Q: The target is an archaeal phosphotyrosine protein phosphatase and the binder is a nanobody. What chemical problem does the site pose?

A: Arginines and a glutamate lie among tyrosines, small nonpolar residues and exposed backbone, so a binder must cover greasy patches without stranding charged or polar groups. All structures and binding effects here are computed predictions, not measurements.

Q: Here are the sequences, each numbered sequentially along its chain.

Target: MNLLFICNYGQNRSRTGAEVFAGQGYQTRYAGIYNSNRPVTGELLAWTDKIFVFEQEQVNYIQTHWPDPEKRIFNLDISSRYCYGNPALGRLIREKAGAWL

Starting nanobody: QVQLVESGGGLVQAGGSLRLSCAASGFTVSDNIMHWYRQAPGKEREWVAAISNNGNKTHYADSVKGRFTISRDNAKNTVYLQMNSLKPEDTAVYYCNVILPQPDYSVTPYWGQGTQVTVSA

Co-folded model of the target and the binder:
């Protein structure tokens, strides 16, 4: 199952999501809607079975640029207040995304 | 080539101390979050500690808080785990871990071979 995690800058929440599920029978990738080195692309979305985002802005961005009603976007509603590497972020992502797996 | 090599394990009496080292190559320790995990016989691998890429933020499992300290030496590209007040329940193989981003948008976990820690009563 191919999982894609998308946040604004592709540096914290989305990277953490890809890391949390990596190597557990999932193929994981991450991107940022404002990351020129790791952008969301049509090819990346086509690869993906389940799209996880962290707030409504990312839902809106994806739906505006790639309107595809067959691909469900799962908004985990996790703020950017956690620093990268905080284990609380990883546990929260595992709990909320794991509910849809 | 990415490589992690743990060392410093051994046999120690309860209440004693050990310092584990994880020598890294093929990537820069200070650019990544580094982890220690452990696995006791017949148990699943459990997370022990993490150090952030800026070195000032450390996190610990509740079972080791106050006894274990993760640190790093960027000049040697090495991560350490100082283990004090060791208990028999700390007996495990200890693994160093990093998860690195790849150009194809994926991530790849890398593990060392592990170092055995045995704490006798």
């Amino acid at each position: 199952m191919n999982l894609l995690f998308i946040c604004n800058y592709g540096q914290n929440r989305s990277r953490t999501g890809a890391e949390v599920f990596a190597g557990q029978g999932y193929q994981t990738r991450y991107a940022g809607i404002y990351n020129s080195n790791r952008p969301v692309t049509g090819e990346l979305l086509a690869w993906t079975d389940k799209i996880f985002v962290f707030e409504q802005e990312q839902v809106n961005y994806i739906q505006t640029h790639w309107p595809d009603p067959e691909k469900r976007i799962f908004n985990l509603d996790i703020s950017s207040r956690y620093c990268y590497g905080n284990p609380a972020l990883g546990r929260l992502i595992r709990e909320k995304a794991g509910a849809w797996l | 080539q990415v490589q992690l090599v743990e060392s410093g394990g051994g046999l120690v009496q309860a209440g004693g101390s050990l310092r584990l080292s994880c020598a890294a190559s093929g990537f820069t320790v200070s650019d990544n979050i580094m982890h220690w995990y452990r696995q006791a016989p017949g148990k699943e691998r459990e997370w022990v500690a993490a150090i952030s890429n800026n070195g000032n933020k450390t996190h610990y499992a509740d079972s080791v808080k106050g006894r274990f300290t993760i640190s790093r030496d960027n000049a040697k590209n090495t991560v350490y785990l100082q283990m004090n007040s060791l208990k028999p329940e700390d007996t495990a193989v200890y693994y160093c871990n990093v998860i690195l981003p790849q150009p194809d948008y994926s991530v790849t976990p890398y593990w060392g071979q592990g170092t055995q820690v045995t704490v006798s009563a």

What's the likely effect of I33L?

A: The binder's Ile33, in CDR1, rests against target Tyr84 and Gly85. The likely effect is a large gain in binding. Leucine keeps both contacts, and binder His59 now reaches Gly85 too. Branching farther from the backbone may suit this target loop better. This candidate becomes the working design.

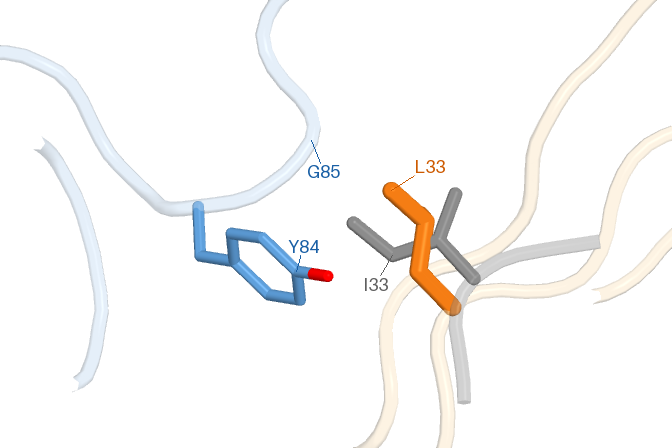
I33L beside target Tyr84 and Gly85, with the old side chain gray, the new one orange and target residues blue. These views use one predicted model apiece and draw its polar contacts as dashes; the description keeps to bonds found in a majority of the models.

Q: I only have budget for swaps that improve binding. Does S106Y qualify?

A: Ser106, in CDR3, makes a backbone hydrogen bond to target Arg38. The swap doesn't qualify; predicted binding falls sharply. Tyrosine bonds to target Gln27 and lies against it, Arg29 and the target's Trp47, but the Arg38 bond goes, as does one from binder Ile99's backbone to target Arg15. Accommodating the ring probably displaces CDR3.

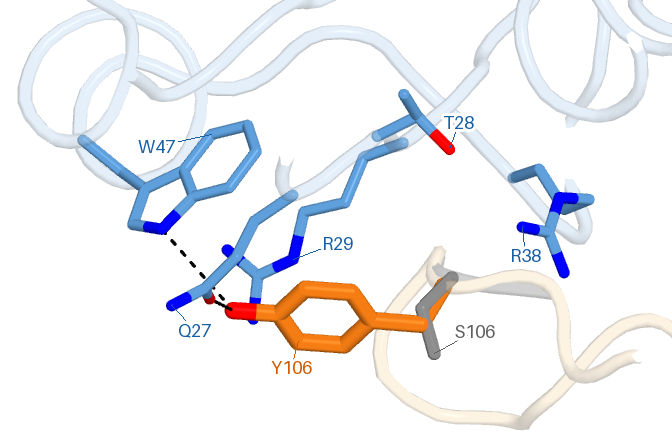
S106Y with target Gln27, Thr28, Arg29, Arg38 and Trp47.

Q: Give me a call on I99A: keep, cut, or indifferent?

A: Besides that bond to Arg15, Ile99 in CDR3 leans on target Glu19. Cut; predicted binding is far weaker. The candidate has no reliable bound arrangement, suggesting that a methyl group is too small to support this part of the interface.

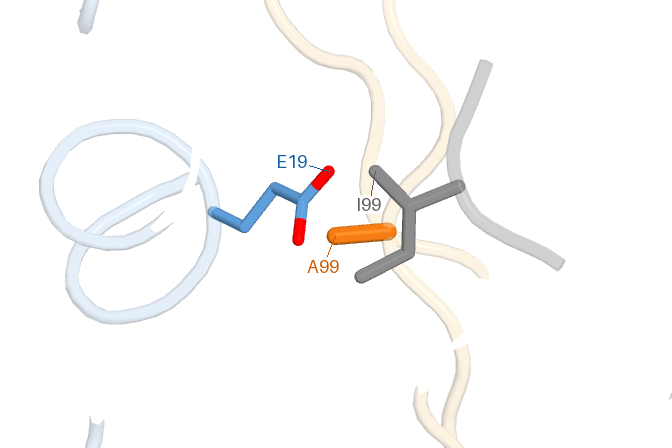
I99A near target Glu19.

Q: What should I expect from K57S with I99F?

A: Lys57, in CDR2, only grazes target Cys83, while Ile99 meets Arg15 and Glu19. Expect a gain in binding. Serine still grazes Cys83, and phenylalanine keeps both of isoleucine's contacts. The ring may cover Glu19's methylenes better, but neither swap can be credited alone. Both join the working design.

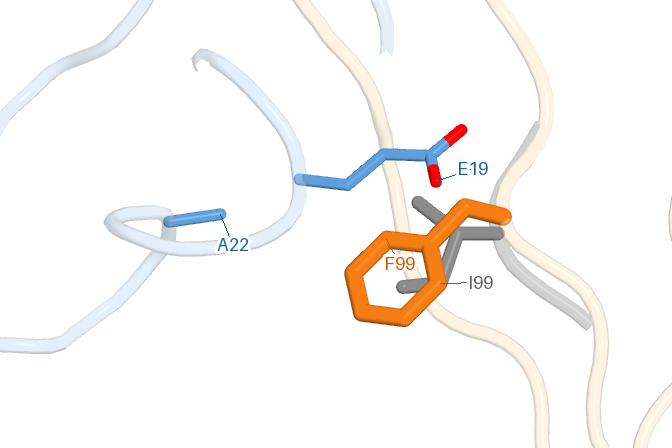
I99F with target Glu19 and Ala22.

Q: Does F99L with P101K earn a place in my budget?

A: Phe99 holds those same contacts, and Pro101, also in CDR3, sits against target Arg15 and Tyr30. It doesn't; computed binding drops steeply. No dependable placement emerges. Lysine would remove proline's rigidity and bring positive charge near Arg15, while leucine gives up the ring, so either could be responsible.

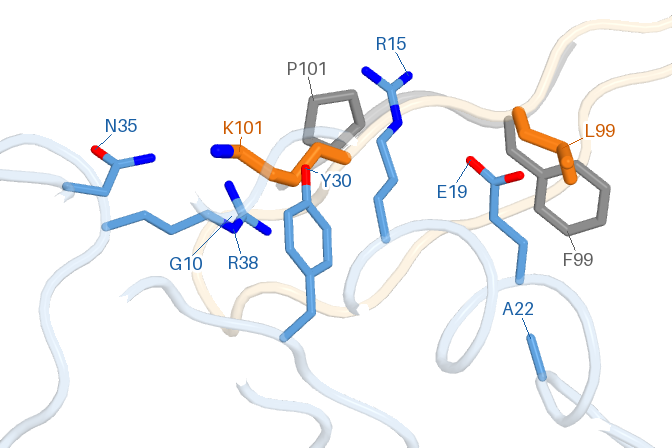
F99L and P101K laid onto the earlier design's pose, near target Arg15, Glu19, Ala22, Tyr30 and Arg38.

Q: Keep, cut, or indifferent on L100F with P101A?

A: Leu100, in CDR3, has no lasting target contact; Pro101 touches Arg15 and Tyr30. Cut; modelled binding is much worse. Phenylalanine just brushes Arg15, alanine retains only Tyr30, and binder Asn32 loses its hydrogen bond to Arg15. A loosened hold on that arginine is a plausible cause, through either swap.

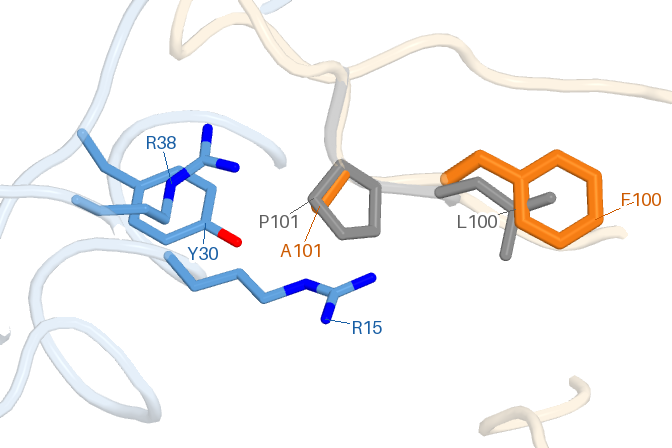
L100F and P101A with target Arg15, Tyr30 and Arg38.

Q: What's the likely effect of P109R?

A: Pro109, late in CDR3, makes no steady contact with the target. Likely no real change in binding. Arginine finds no partner either, presumably staying in solvent, although binder Phe99 picks up target Ala22. The working design keeps proline.

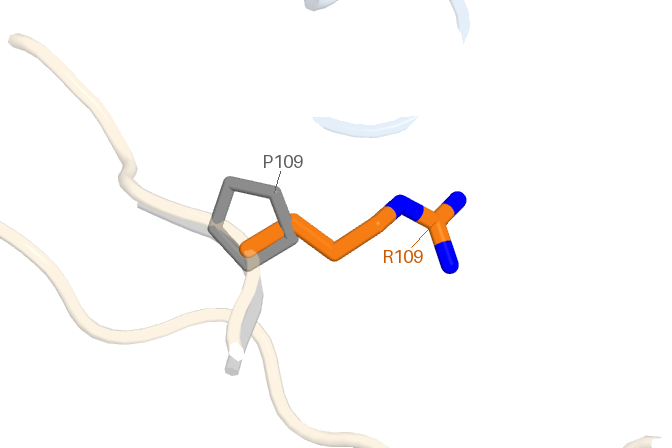
P109R, with no target residue close enough to be drawn.

Q: Is V29F worth paying for?

A: Val29, in CDR1, also stays off the target. It isn't; predicted binding goes down heavily. Phenylalanine makes no steady contact either, so the contacts don't explain this. The larger side chain might disturb CDR1's own packing.

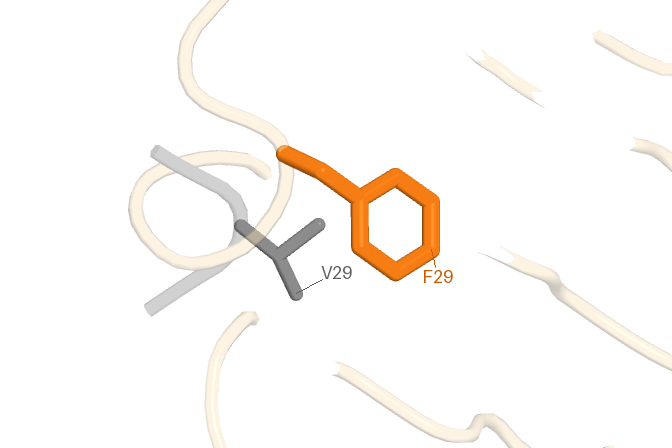
V29F, with no target residue near enough to appear.

Q: What's your call on Y105I?

A: Tyr105, in CDR3, nestles among target Arg29, Ala31, Arg38, Pro39 and Leu44. It pairs backbones with Tyr30, bonds to Arg38 through its own backbone, and hydrogen-bonds to Pro39's backbone. Cut; predicted binding is far worse. The candidate finds no convincing fit. Isoleucine probably lacks the reach and polar tip needed to meet the target's backbone.

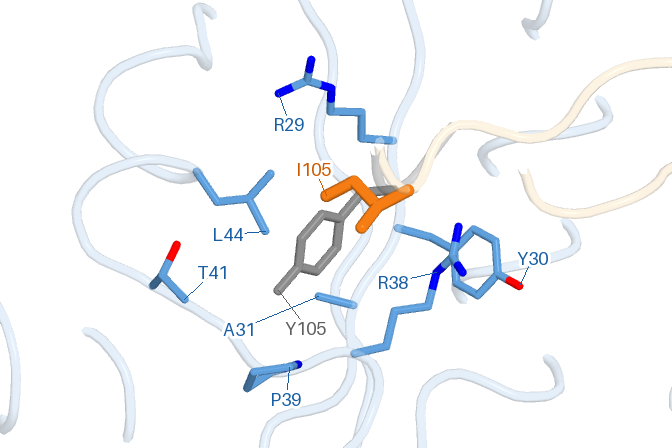
Y105I laid onto the earlier design's pose, near target Arg29, Tyr30, Ala31, Arg38, Pro39 and Leu44.

Q: What is H59L likely to do?

A: His59, in CDR2, lies along target Gly85, Asn86 and Pro87. A large loss in binding is likely. Leucine touches Pro87 and Arg91 instead. Binder Ala50 gains Pro87 and Phe99 gains Ala22, but Leu33 loses Tyr84 and the binder's framework Trp47 loses Pro87. The flat, polar imidazole seems better at holding this loop in register.

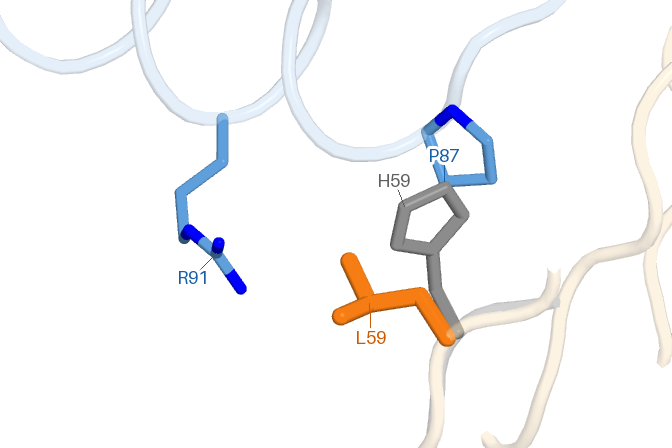
H59L with target Pro87 and Arg91, the old binder laid onto the new pose.

Q: Do N53P, L100V and Y105Q together qualify for the budget?

A: Asn53, in CDR2, skims target Tyr84, Leu100 has no regular partner, and Tyr105 has its network around Tyr30, Arg38 and Pro39. They qualify; predicted binding goes up.

Proline settles against Tyr84, while valine stays clear of the target. Glutamine keeps the backbone pairing with Tyr30, bonds to the backbones of Tyr30 and Pro39, and rests on Arg38. Binder Asp104 gains packing and a salt bridge with target Arg29, and Phe99 reaches Ala22, though Pro101 loses Tyr30 and Ser106 loses its Arg38 bond. Glutamine's amide plausibly supplies the polar tip isoleucine lacks, but the gain belongs to the set. All three enter the working design.

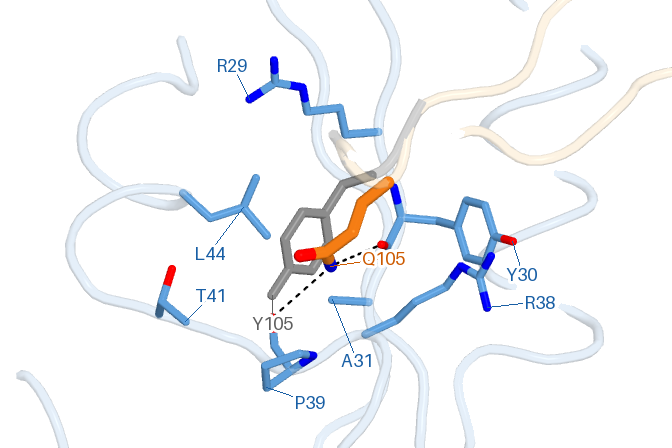
Y105Q with target Arg29, Tyr30, Ala31, Arg38, Pro39 and Leu44.

Q: Keep, cut, or indifferent on D104I with V107I?

A: Both are in CDR3. Asp104 holds target Arg29 by packing, a backbone hydrogen bond and the salt bridge; Val107 touches Ala18, Glu19 and Tyr30. Cut; computed binding worsens greatly. Ile104 keeps everything but the salt bridge, and Ile107 adds Arg15. Losing the charge pair is a likely cost, though crowding at 107 could contribute.

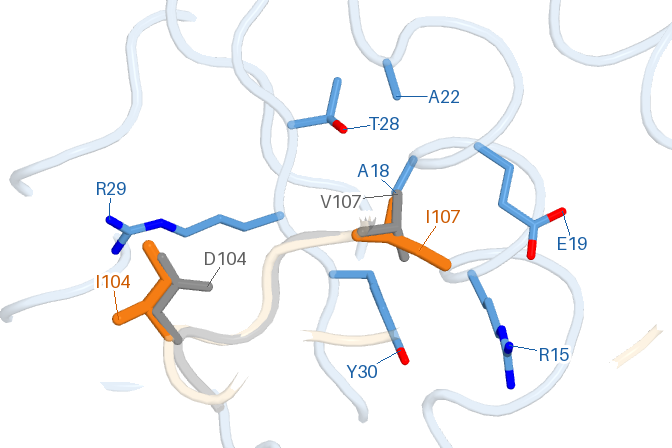
D104I and V107I with target Arg15, Ala18, Glu19, Arg29 and Tyr30.

Q: What's the likely effect of P53L, F99D and D104E?

A: Pro53 meets target Tyr84, Phe99 covers Glu19 and Ala22 while bonding to Arg15, and Asp104 pairs with Arg29. Likely a large loss in binding. Leucine keeps Tyr84, but Asp99 puts negative charge beside Glu19 and gives up Ala22 and Arg15. Glu104 stays on Arg29 without the salt bridge. Binder Asn32 also loses Arg15, and Val107 loses Tyr30. Repulsion and the broken charge pair are both suspects.

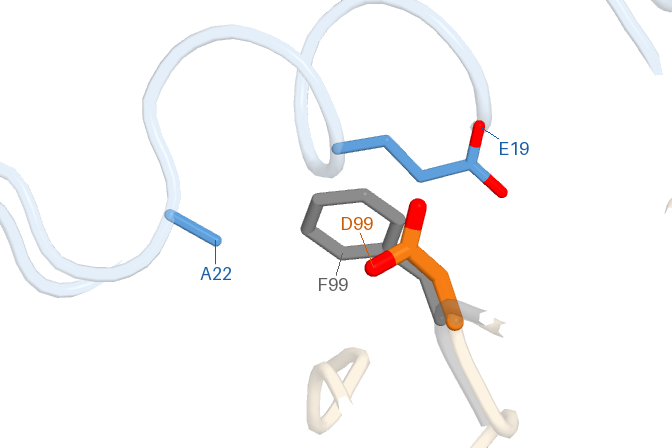
F99D with target Glu19 and Ala22.

Q: Should I spend on D104R with S106L?

A: Asp104 has its salt bridge, and Ser106 now only brushes target Thr28, Arg29 and Tyr30. No; predicted binding is much lower. Arg104 retains just the backbone bond to Arg29, which leucine now touches. Binder Val107 pairs backbones with Thr28 and Pro109 reaches Ala22, but Phe99 and Pro101 lose Arg15, and Gln105 loses its backbone pairing with Tyr30. Like charges at 104, bulk at 106, or both seem to shift CDR3.

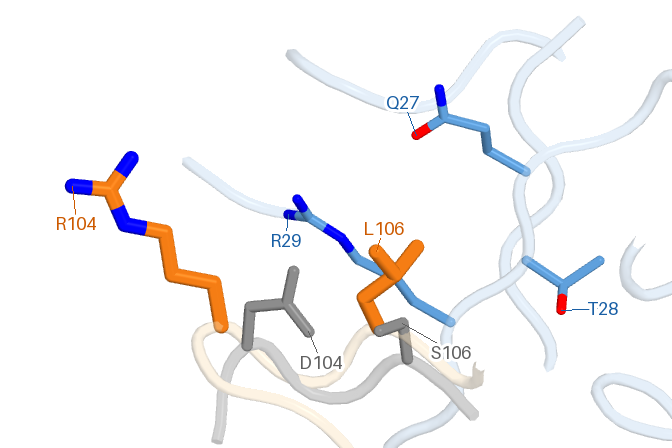
D104R and S106L with target Gln27, Thr28 and Arg29.

Q: Give me a call on L33F.

A: Leu33 sits on target Tyr84 and Gly85. Cut; modelled binding worsens sharply. Phenylalanine keeps only Tyr84, while binder Asn32 loses Arg15, Pro53 loses Tyr84 and Phe99 loses Ala22. The ring is probably too bulky here and pushes its neighbors away from the target.

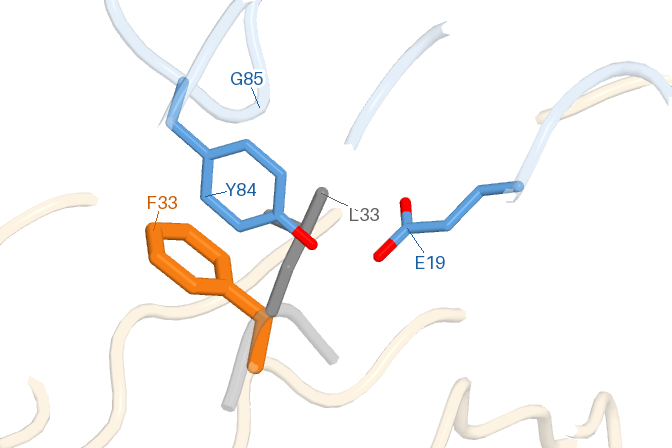
L33F with target Glu19, Tyr84 and Gly85.

Q: What's the likely effect of F99E?

A: Phe99 lies on target Glu19 and Ala22, its backbone bonded to Arg15. Likely a loss in binding. Glutamate still touches Glu19 but loses the other two contacts. As with aspartate, neighboring negative charges probably repel. The working design keeps phenylalanine.

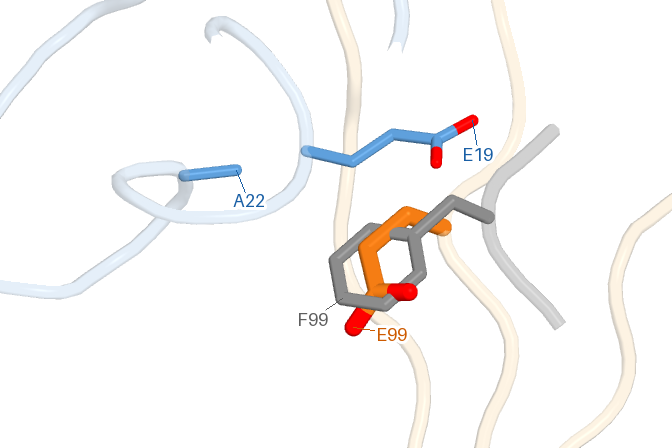
F99E with target Glu19 and Ala22.

Q: Which design comes out best, and what does this target want?

A: The working design carrying I33L, N53P, K57S, I99F, L100V and Y105Q. It is predicted to bind far better than the start, with a confidently modelled interface.

Its sequence is: QVQLVESGGGLVQAGGSLRLSCAASGFTVSDNLMHWYRQAPGKEREWVAAISPNGNSTHYADSVKGRFTISRDNAKNTVYLQMNSLKPEDTAVYYCNVFVPQPDQSVTPYWGQGTQVTVSA

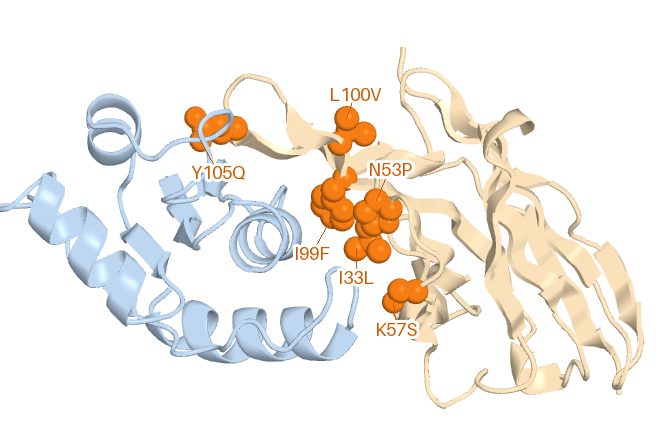
The final complex, with the target pale blue, the binder pale orange and side chains that differ from the start as orange spheres.

A: The predictions favor a close fit on the target's Tyr84 to Pro87 loop, with leucine at binder position 33 and histidine at 59, supported by Pro53 and the binder's Trp47. Against the helix bearing target Arg15 and Glu19, they favor a large hydrophobic residue at 99, with Asn32, Pro101 and Val107 retained. Along the Arg29 and Tyr30 strand, they favor aspartate at 104 for the salt bridge and a long, polar-tipped residue at 105, glutamine or tyrosine, that bonds to target backbone.

They disfavor alanine or an acid at 99, isoleucine at 105, leucine at 59, and added bulk at 29, 33 or 106. The evidence for keeping Pro101, Asp104 and Val107 is less direct, since those positions change only alongside others.